The target is the cell shape determination protein CcmA, or possibly one domain of it: MNFSFKSNKGKITINGQDYVGGNMYINGDKVIIDGEVVMESLVGDINITVHGDVDKLETGSGNATVYGNVETASTMSGDLFCEVINGNAKTMSGDINAKTIHGKSNTMSGDINYK

The starting binder is an antibody Fv, numbered sequentially along each chain: VH: EVQLQQSGPELVQPGASVKISCKTSGYTSTQPTYHWVKQSHGKSLEWIGGIQNNPDSISYKQSFKDKATLTVDKSSSTAYMELNSLTSEDSAVYYCATSKYKYWGQGTLVTVSA VL: DILLTQSPAILSVSPGERVSFSCRASQSILNDLHWFQQRINGSPRLLIEYANKLFSGIPSRFSGSGSGTDFTLTINSVESEDIADYYCQQLYSVPFTFGSGTKLEIK

Folding the sequences together gives this model.
Amino acid sequence: MNFSFKSNKGKITINGQDYVGGNMYINGDKVIIDGEVVMESLVGDINITVHGDVDKLETGSGNATVYGNVETASTMSGDLFCEVINGNAKTMSGDINAKTIHGKSNTMSGDINYK
Amino acid sequence: EVQLQQSGPELVQPGASVKISCKTSGYTSTQPTYHWVKQSHGKSLEWIGGIQNNPDSISYKQSFKDKATLTVDKSSSTAYMELNSLTSEDSAVYYCATSKYKYWGQGTLVTVSA
Amino acid sequence: DILLTQSPAILSVSPGERVSFSCRASQSILNDLHWFQQRINGSPRLLIEYANKLFSGIPSRFSGSGSGTDFTLTINSVESEDIADYYCQQLYSVPFTFGSGTKLEIK
Repeated sequence: MNFSFKSNKGKITINGQDYVGGNMYINGDKVIIDGEVVMESLVGDINITVHGDVDKLETGSGNATVYGNVETASTMSGDLFCEVINGNAKTMSGDINAKTIHGKSNTMSGDINYK
Repeated sequence: EVQLQQSGPELVQPGASVKISCKTSGYTSTQPTYHWVKQSHGKSLEWIGGIQNNPDSISYKQSFKDKATLTVDKSSSTAYMELNSLTSEDSAVYYCATSKYKYWGQGTLVTVSA
Repeated sequence: DILLTQSPAILSVSPGERVSFSCRASQSILNDLHWFQQRINGSPRLLIEYANKLFSGIPSRFSGSGSGTDFTLTINSVESEDIADYYCQQLYSVPFTFGSGTKLEIK
């Protein structure tokens, strides 16, 4: 999972714990925020809540909920819950749920849902 | 309750075409994806392709690109697969399924006889 | 293409026994592995999503485990209605592929 905030600062909640940073990356079971390892052993289903506007949101199997605008969103099998996606949305088998998607949406097996 | 109702069995001559329908009911999605799967007698399942409820979102397995044509009618919630230039190798049961293969149709037997 | 290798081809067990089905992927597919049951003359039925998530309406005697390349479907206590073929499927990349299946027989 990989994303960056437009303002280079936002709030990330992982399993009920809050973090502040501009960029997040998950490498294996480690969570890295702004180049610093903040979680060494991420176990179970990955569920992340993001507060702020996101430039690019990419995930594999982890789920994300974004309270803010997203420029582009993509996932492999994880589910995304967004408010507005200003650009494109893409998934392989995960679902993308948004109020609005302004760009193109594409899926191979999942659903893309918008109001 | 989600249901996928496929059209009935087809007995056709070599070289003919067949169009199989798959009508969904009870499935709620803004842009559902419909998948088509082939199962030859006594063999495993083979993905043919998938189509969203959007004409520009169609994918095919390479071996089926010249064999199958997928379409969807949004107003009737019905997906279609047309198979062309049929040969005995196309004799199989064909299934439709929803996104993530959560729900499946009952299958349509296609028999191509000489 | 991602090859899914299922083993064994046939499992023969007595009612009430625990049985496990193996599926191995030719490359990592993360957790994007799904299990199906197909009874004779029936359509495939989704049992397990994403390696370990029991699908709605499926009995709790079914469970799944694994990630990456090695996956297992387990029936904790086999019932006569479980006589079927069992398939794994990956949704990690196109073309989507299925395993060759494992037939469950009851002695």

The site centres on the target's Met108–Gly110 loop and its flanking strands, Ser105–Thr107 and Asp111–Tyr114. Nearby lie Asp95 and loops bearing Gly60, Met76, Ser77, Met92 and Ser93. Initially the heavy chain follows the central loop and strands, while the light chain mainly covers the neighbouring loops. All structures and effects reported here are computed rather than measured.

## Mutant 1: light-chain position 96

Light-chain Phe96→Tyr is predicted to weaken binding greatly. The phenylalanine rests against the target's Met92 and Ser109, whereas the mutant yields no reliable complex. The added hydroxyl may make the rigid ring too long for this space. The starting design remains the reference.

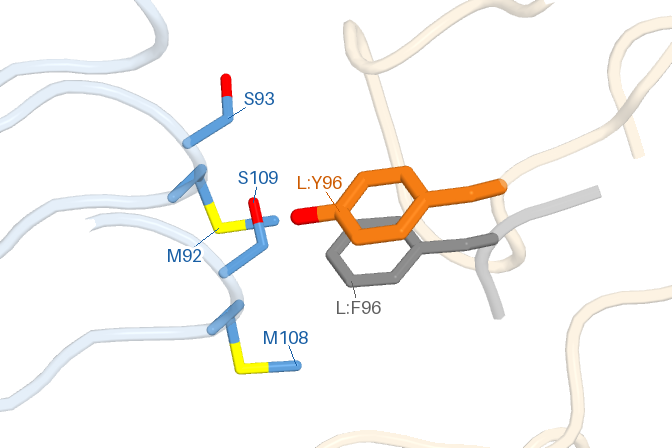
Light-chain Phe96→Tyr near target Met92, Met108 and Ser109, with the old side chain gray, the new one orange and target residues blue. Only one of the repeated predictions is pictured each time, with dashes for its possible hydrogen bonds; the text goes by what most predictions agree on, which may be fewer bonds.

## Mutant 2: heavy-chain position 101

In a word, the prediction for heavy-chain Tyr101→Phe is better. Either ring only grazes the target's Ser109, so the benefit is probably indirect. Heavy-chain Lys102 gains a salt bridge to target Asp111 and heavy-chain Ser99 a hydrogen bond to the Gly110 backbone, although light-chain Tyr50 loses its bond to target Ser77. This mutant becomes the reference.

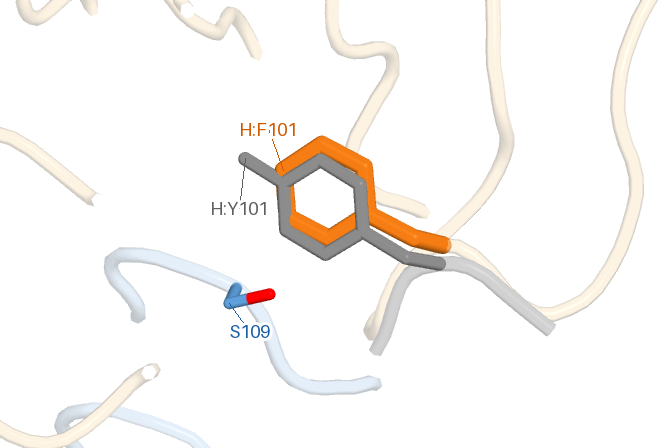
Heavy-chain Tyr101→Phe beside target Ser109.

## Mutant 3: heavy-chain positions 30 and 32

With heavy-chain Thr30→Asp and Pro32→Tyr, the predicted grip on the target is tighter. Asp30 preserves the threonine's hydrogen bonds to target Asn113 and Tyr114 and adds packing against Asn113. Tyr32, like the proline, makes little contact, but neighbouring Thr33 switches its hydrogen bond from the target's Gly110 backbone to that of Met108. Replacing proline may let the loop settle differently, though the two effects cannot be separated. Both changes enter the reference.

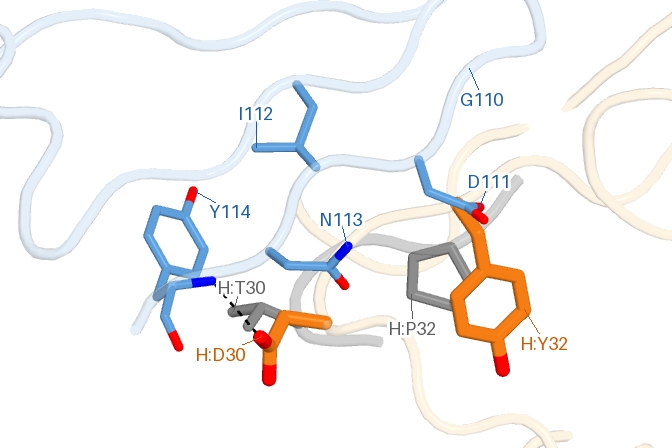
Heavy-chain Thr30→Asp and Pro32→Tyr along target Gly110–Tyr114.

## Mutant 4: heavy-chain 31 and light-chain 32, 91 and 93

Relative to the reference, heavy-chain Gln31→Lys with light-chain Asp32→Asn, Leu91→Trp and Ser93→Ile sharply weakens the predicted association. No dependable binding mode emerges. In the reference, Gln31 hydrogen-bonds to target Ser105 and Tyr114, while Asp32 and Leu91 both meet the target's Ser93. Tryptophan could crowd that small residue, but any of the changes might be responsible. None is kept.

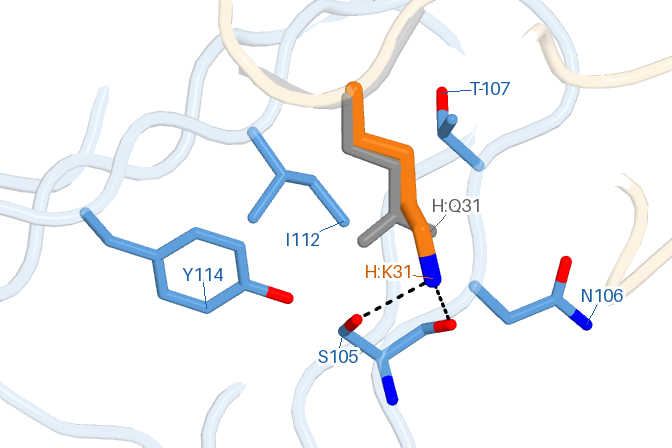
Heavy-chain Gln31→Lys near target Ser105, Ile112 and Tyr114.

## Mutant 5: heavy-chain 52 and 100 and light-chain 53 and 96

Heavy-chain Gln52→Asn and Lys100→Glu with light-chain Lys53→Leu and Phe96→Tyr, against the reference: far weaker in prediction. The complex cannot be modelled with confidence. Lys100 and Lys53 had formed salt bridges with target Asp95 and Asp45, respectively, and glutamate would be expected to repel Asp95. However, Tyr96 was already damaging alone, so the lysines' importance is not isolated. The reference stands.

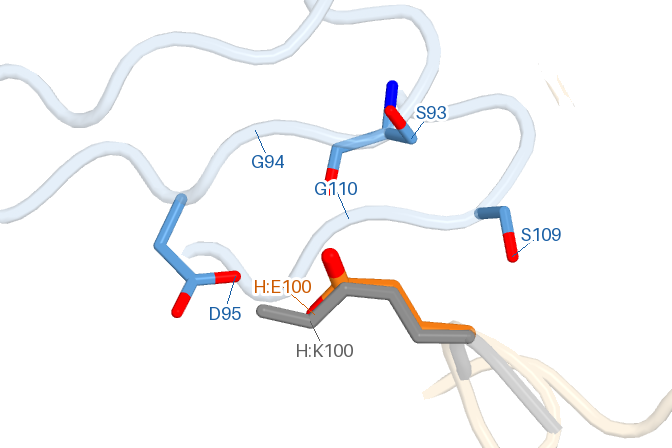
Heavy-chain Lys100→Glu, laid onto the earlier design's pose, near target Asp95 and Ser109.

## Mutant 6: heavy-chain 31, 57 and 102 and light-chain 96

With heavy-chain Gln31→Leu, Ser57→Asn and Lys102→Ala and light-chain Phe96→Gln installed, the antibody is predicted to be a superior binder. Leu31 retains backbone pairing with target Ile112 and trades the glutamine's side-chain hydrogen bonds for packing against Tyr114, a natural partner for a hydrophobic residue. Gln96 exchanges aromatic packing for a hydrogen bond to target Ser109. Being flexible, it may place a polar group where tyrosine could not.

Asn57 lies at the fringe of the interface, and Ala102 gives up the salt bridge to target Asp111, which appears dispensable in this combination. No single change can take the credit, and all four enter the reference.

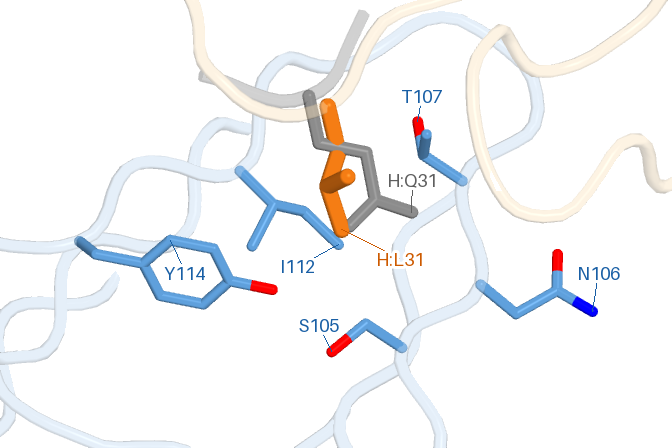
Heavy-chain Gln31→Leu near target Ser105, Ile112 and Tyr114.

## Mutant 7: light-chain position 52

Light-chain Asn52→Ser leaves predicted binding essentially unchanged. Neither residue has a persistent contact with the target, and a new hydrogen bond from heavy-chain Asn57 to target Asn106 brings no evident benefit. The change is not retained.

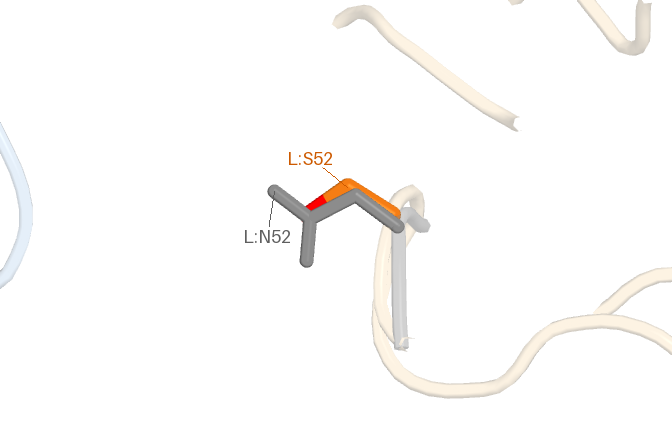
Light-chain Asn52→Ser, with no target residue close enough to be drawn.

## Mutant 8: heavy-chain 100 and light-chain 30, 50 and 93

The computed verdict on heavy-chain Lys100→Pro with light-chain Leu30→Ile, Tyr50→Thr and Ser93→Asn is much worse. No convincing docked structure results. Proline has neither the lysine's charge for target Asp95 nor a backbone NH, which could disturb pairing with Ser109. Threonine is also probably too short to cover the target's Ser77 and Ser93 as Tyr50 does. The causes remain entangled, and the reference is unchanged.

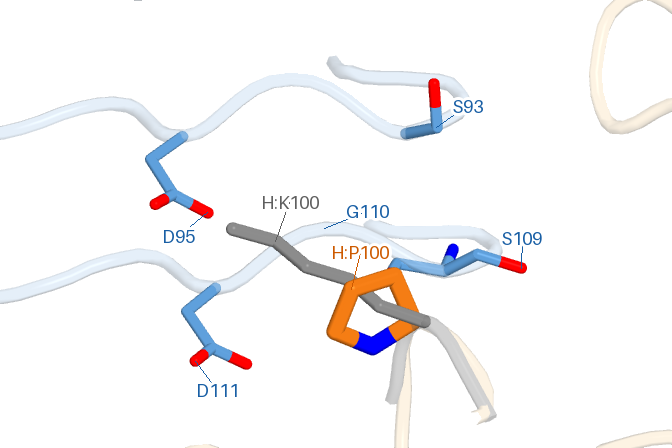
Heavy-chain Lys100→Pro, laid onto the earlier design's pose, near target Asp95 and Ser109.

## Mutant 9: heavy-chain 34 and light-chain 30

The mutant carrying heavy-chain Tyr34→Ile and light-chain Leu30→Asp has a modelled grip about as tight as before. Position 34 makes no lasting target contact with either side chain. Asp30 replaces the leucine's packing on target Gly60 with a hydrogen bond to Ser61, apparently an even exchange. Neither change is adopted.

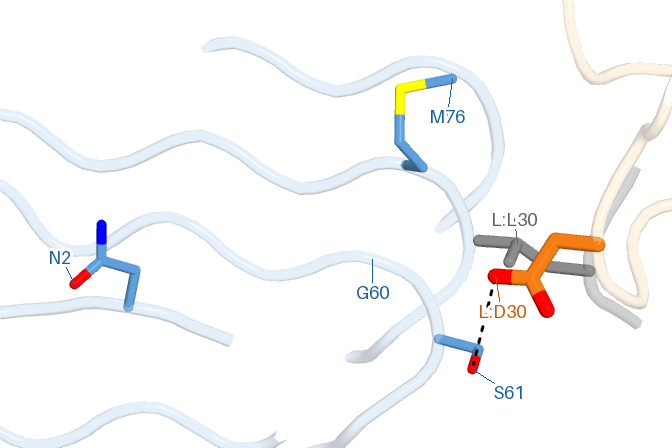
Light-chain Leu30→Asp beside target Gly60 and Ser61.

## Mutant 10: heavy-chain positions 30, 35, 99 and 100

Relative to the reference, heavy-chain Asp30→Leu, His35→Thr, Ser99→Tyr and Lys100→His markedly weaken the computed association. The mutant has no trustworthy bound structure. In the reference, His35 hydrogen-bonds to target Met108 and Ser109, Ser99 to Asp111, and Lys100 pairs with Asp95. Threonine may fall short, tyrosine may crowd the loop, and a largely neutral histidine is a poor substitute for lysine. Their individual costs are unknown, and the set is discarded.

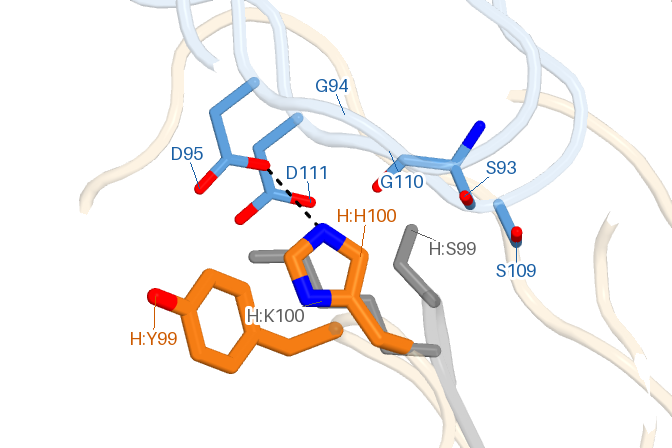
Heavy-chain Lys100→His and Ser99→Tyr near target Asp95, Ser109 and Asp111.

## Mutant 11: heavy-chain 53 and light-chain 30

Heavy-chain Asn53→Thr with light-chain Leu30→Asp, against the reference: roughly equivalent in prediction. Position 53 does not engage the target, and Asp30 again trades packing on target Gly60 for a bond to Ser61. The repetition suggests that this edge of the site accepts either chemistry. The reference stays.

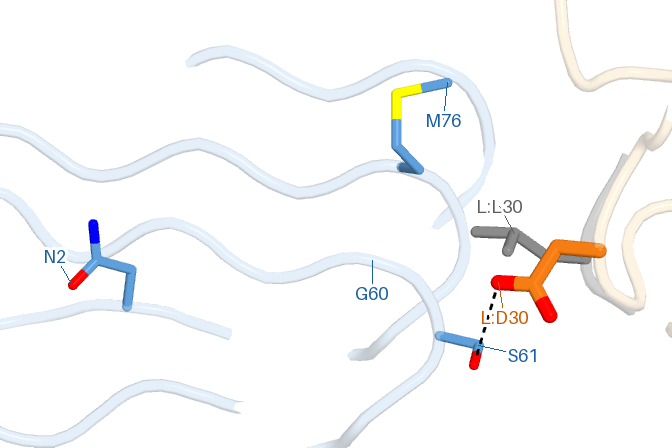
Light-chain Leu30→Asp near target Gly60, Ser61 and Met76.

## Mutant 12: heavy-chain 30, 31 and 101 and light-chain 94

With heavy-chain Asp30→Glu, Leu31→Phe and Phe101→Leu and light-chain Val94→Met installed, the antibody is expected to be a far inferior binder. Glu30 loses the aspartate's hydrogen bonds to target Asn113 and Tyr114, pairing instead with the Ile112 backbone. Phe31 and Met94 extend their packing to target Ser105 and Met92, respectively, while Leu101 no longer reaches Ser109. Light-chain Gln96 also loses its bond to Ser109. The larger side chains may displace useful polar contacts, although none can be blamed alone. The changes are dropped.

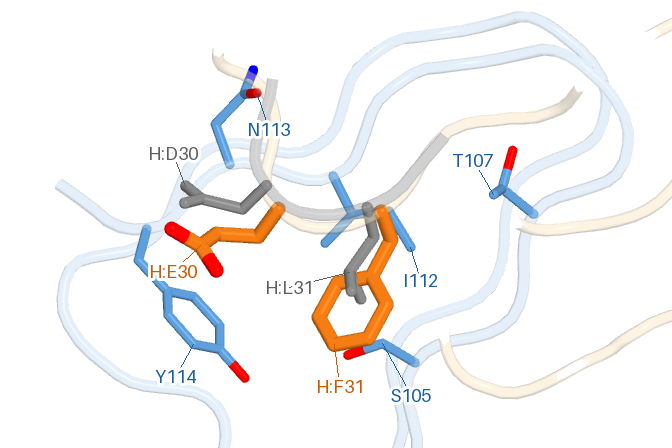
Heavy-chain Leu31→Phe and Asp30→Glu near target Ser105 and Ile112–Tyr114.

## Mutant 13: heavy-chain 27 and light-chain 50, 92 and 93

Heavy-chain Tyr27→Lys with light-chain Tyr50→Asp, Tyr92→Leu and Ser93→Phe is predicted to weaken binding severely. The antibody shifts on the target. Lys27 loses the tyrosine's hold on target Asp111 despite its complementary charge, and Asp50 abandons Ser77 and Ser93. Position 92 moves from target Met76 to Phe81, while Phe93 merely brushes Asn113. The three tyrosines may together help to position the antibody, and the reference keeps them.

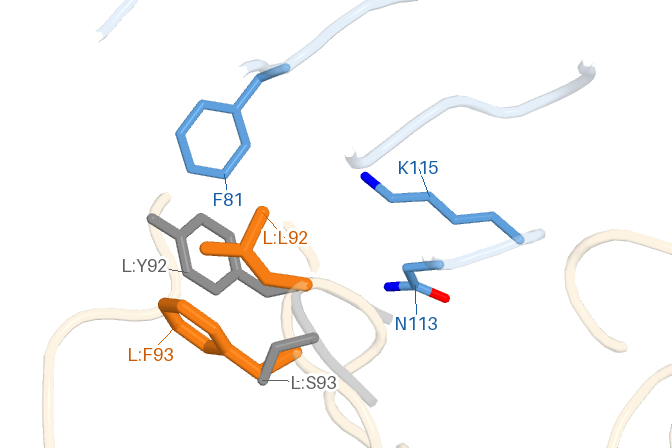
Light-chain Tyr92→Leu and Ser93→Phe near target Phe81, Asn113 and Lys115, with the old binder laid onto the new pose.

## Mutant 14: heavy-chain positions 31 and 32

Summed up in a word, heavy-chain Leu31→Gln with Tyr32→Pro is predicted to be worse. Both changes restore starting residues. Gln31 hydrogen-bonds to target Tyr114 instead of packing against it, and heavy-chain Thr33 loses its bonds to the Thr107 and Met108 backbone. This echoes mutant 3 in reverse and suggests that position 32 acts through its neighbour, though again it is not changed alone. The reference is retained.

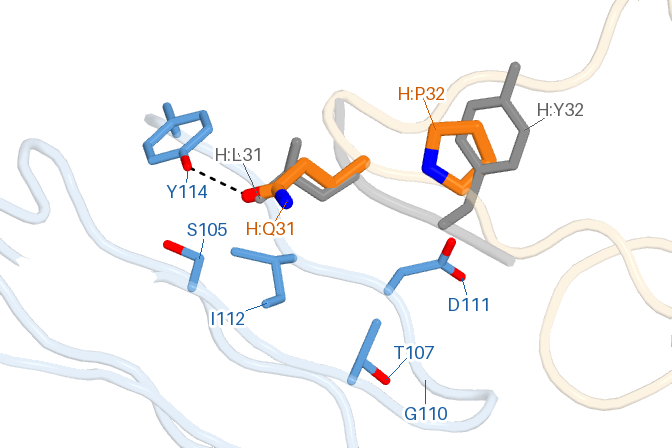
Heavy-chain Leu31→Gln and Tyr32→Pro near target Thr107, Asp111, Ile112 and Tyr114.

## Mutant 15: heavy-chain 33 and light-chain 94

With heavy-chain Thr33→Gln and light-chain Val94→Leu, the predicted grip is much looser. Gln33 packs more widely over target Thr107–Ser109 but loses the threonine's hydrogen bond to the Met108 backbone. Leu94 touches Met108 as valine did, yet heavy-chain His35 and Ser59 lose their contacts with that residue. Added bulk on either side plausibly unseats the methionine. Neither change is kept.

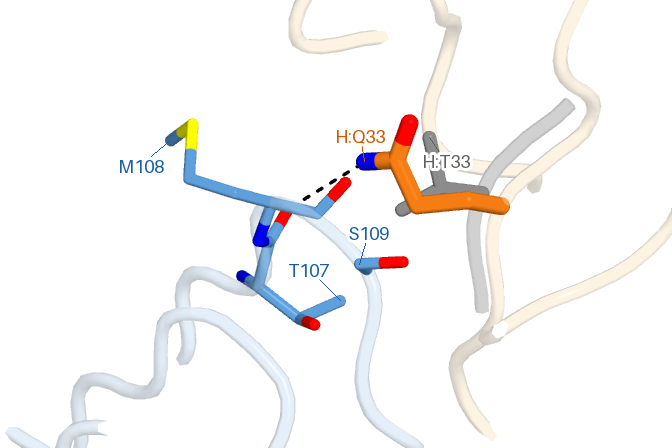
Heavy-chain Thr33→Gln beside target Thr107, Met108 and Ser109.

## The resulting design

Mutant 6 is the best design overall. It carries heavy-chain Thr30→Asp, Gln31→Leu, Pro32→Tyr, Ser57→Asn, Tyr101→Phe and Lys102→Ala, with light-chain Phe96→Gln. It is predicted to bind far better than the starting antibody, although the modelled interface is only moderately certain.

Its sequence is: VH: EVQLQQSGPELVQPGASVKISCKTSGYTSDLYTYHWVKQSHGKSLEWIGGIQNNPDNISYKQSFKDKATLTVDKSSSTAYMELNSLTSEDSAVYYCATSKFAYWGQGTLVTVSA VL: DILLTQSPAILSVSPGERVSFSCRASQSILNDLHWFQQRINGSPRLLIEYANKLFSGIPSRFSGSGSGTDFTLTINSVESEDIADYYCQQLYSVPQTFGSGTKLEIK

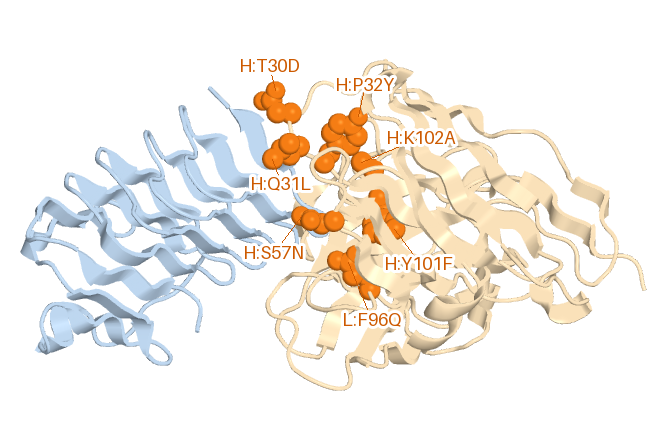
The final complex, with the target pale blue, the binder pale orange and side chains that differ from the start shown as orange spheres.

The predictions favor a binder that follows the backbone of the target's Thr107–Tyr114 segment closely, though most preferences are inferred from combined changes. Along the strand, they favor heavy-chain Asp30 against Asn113 and Tyr114, the moderately sized, hydrophobic Leu31 against Ile112 and Tyr114, and hydroxyls from Tyr27, Ser29 and Ser99 for Asp111. Around target Met108 and Ser109, they favor hydrogen bonding from heavy-chain Thr33 and His35 and light-chain Gln96, with a compact valine at light-chain 94. Heavy-chain Lys100 supplies positive charge for target Asp95, while light-chain Tyr50 and Tyr92 lay aromatic rings on the neighbouring loops.

Light-chain 30 and 52 and heavy-chain 34 and 53 appear tolerant. Tyrosine is disfavored on its own at light-chain 96 and, relative to phenylalanine, at heavy-chain 101. With less certainty, the predictions also argue against proline at heavy-chain 32, replacing heavy-chain Lys100, and enlarging the side chains that flank the target's Met108.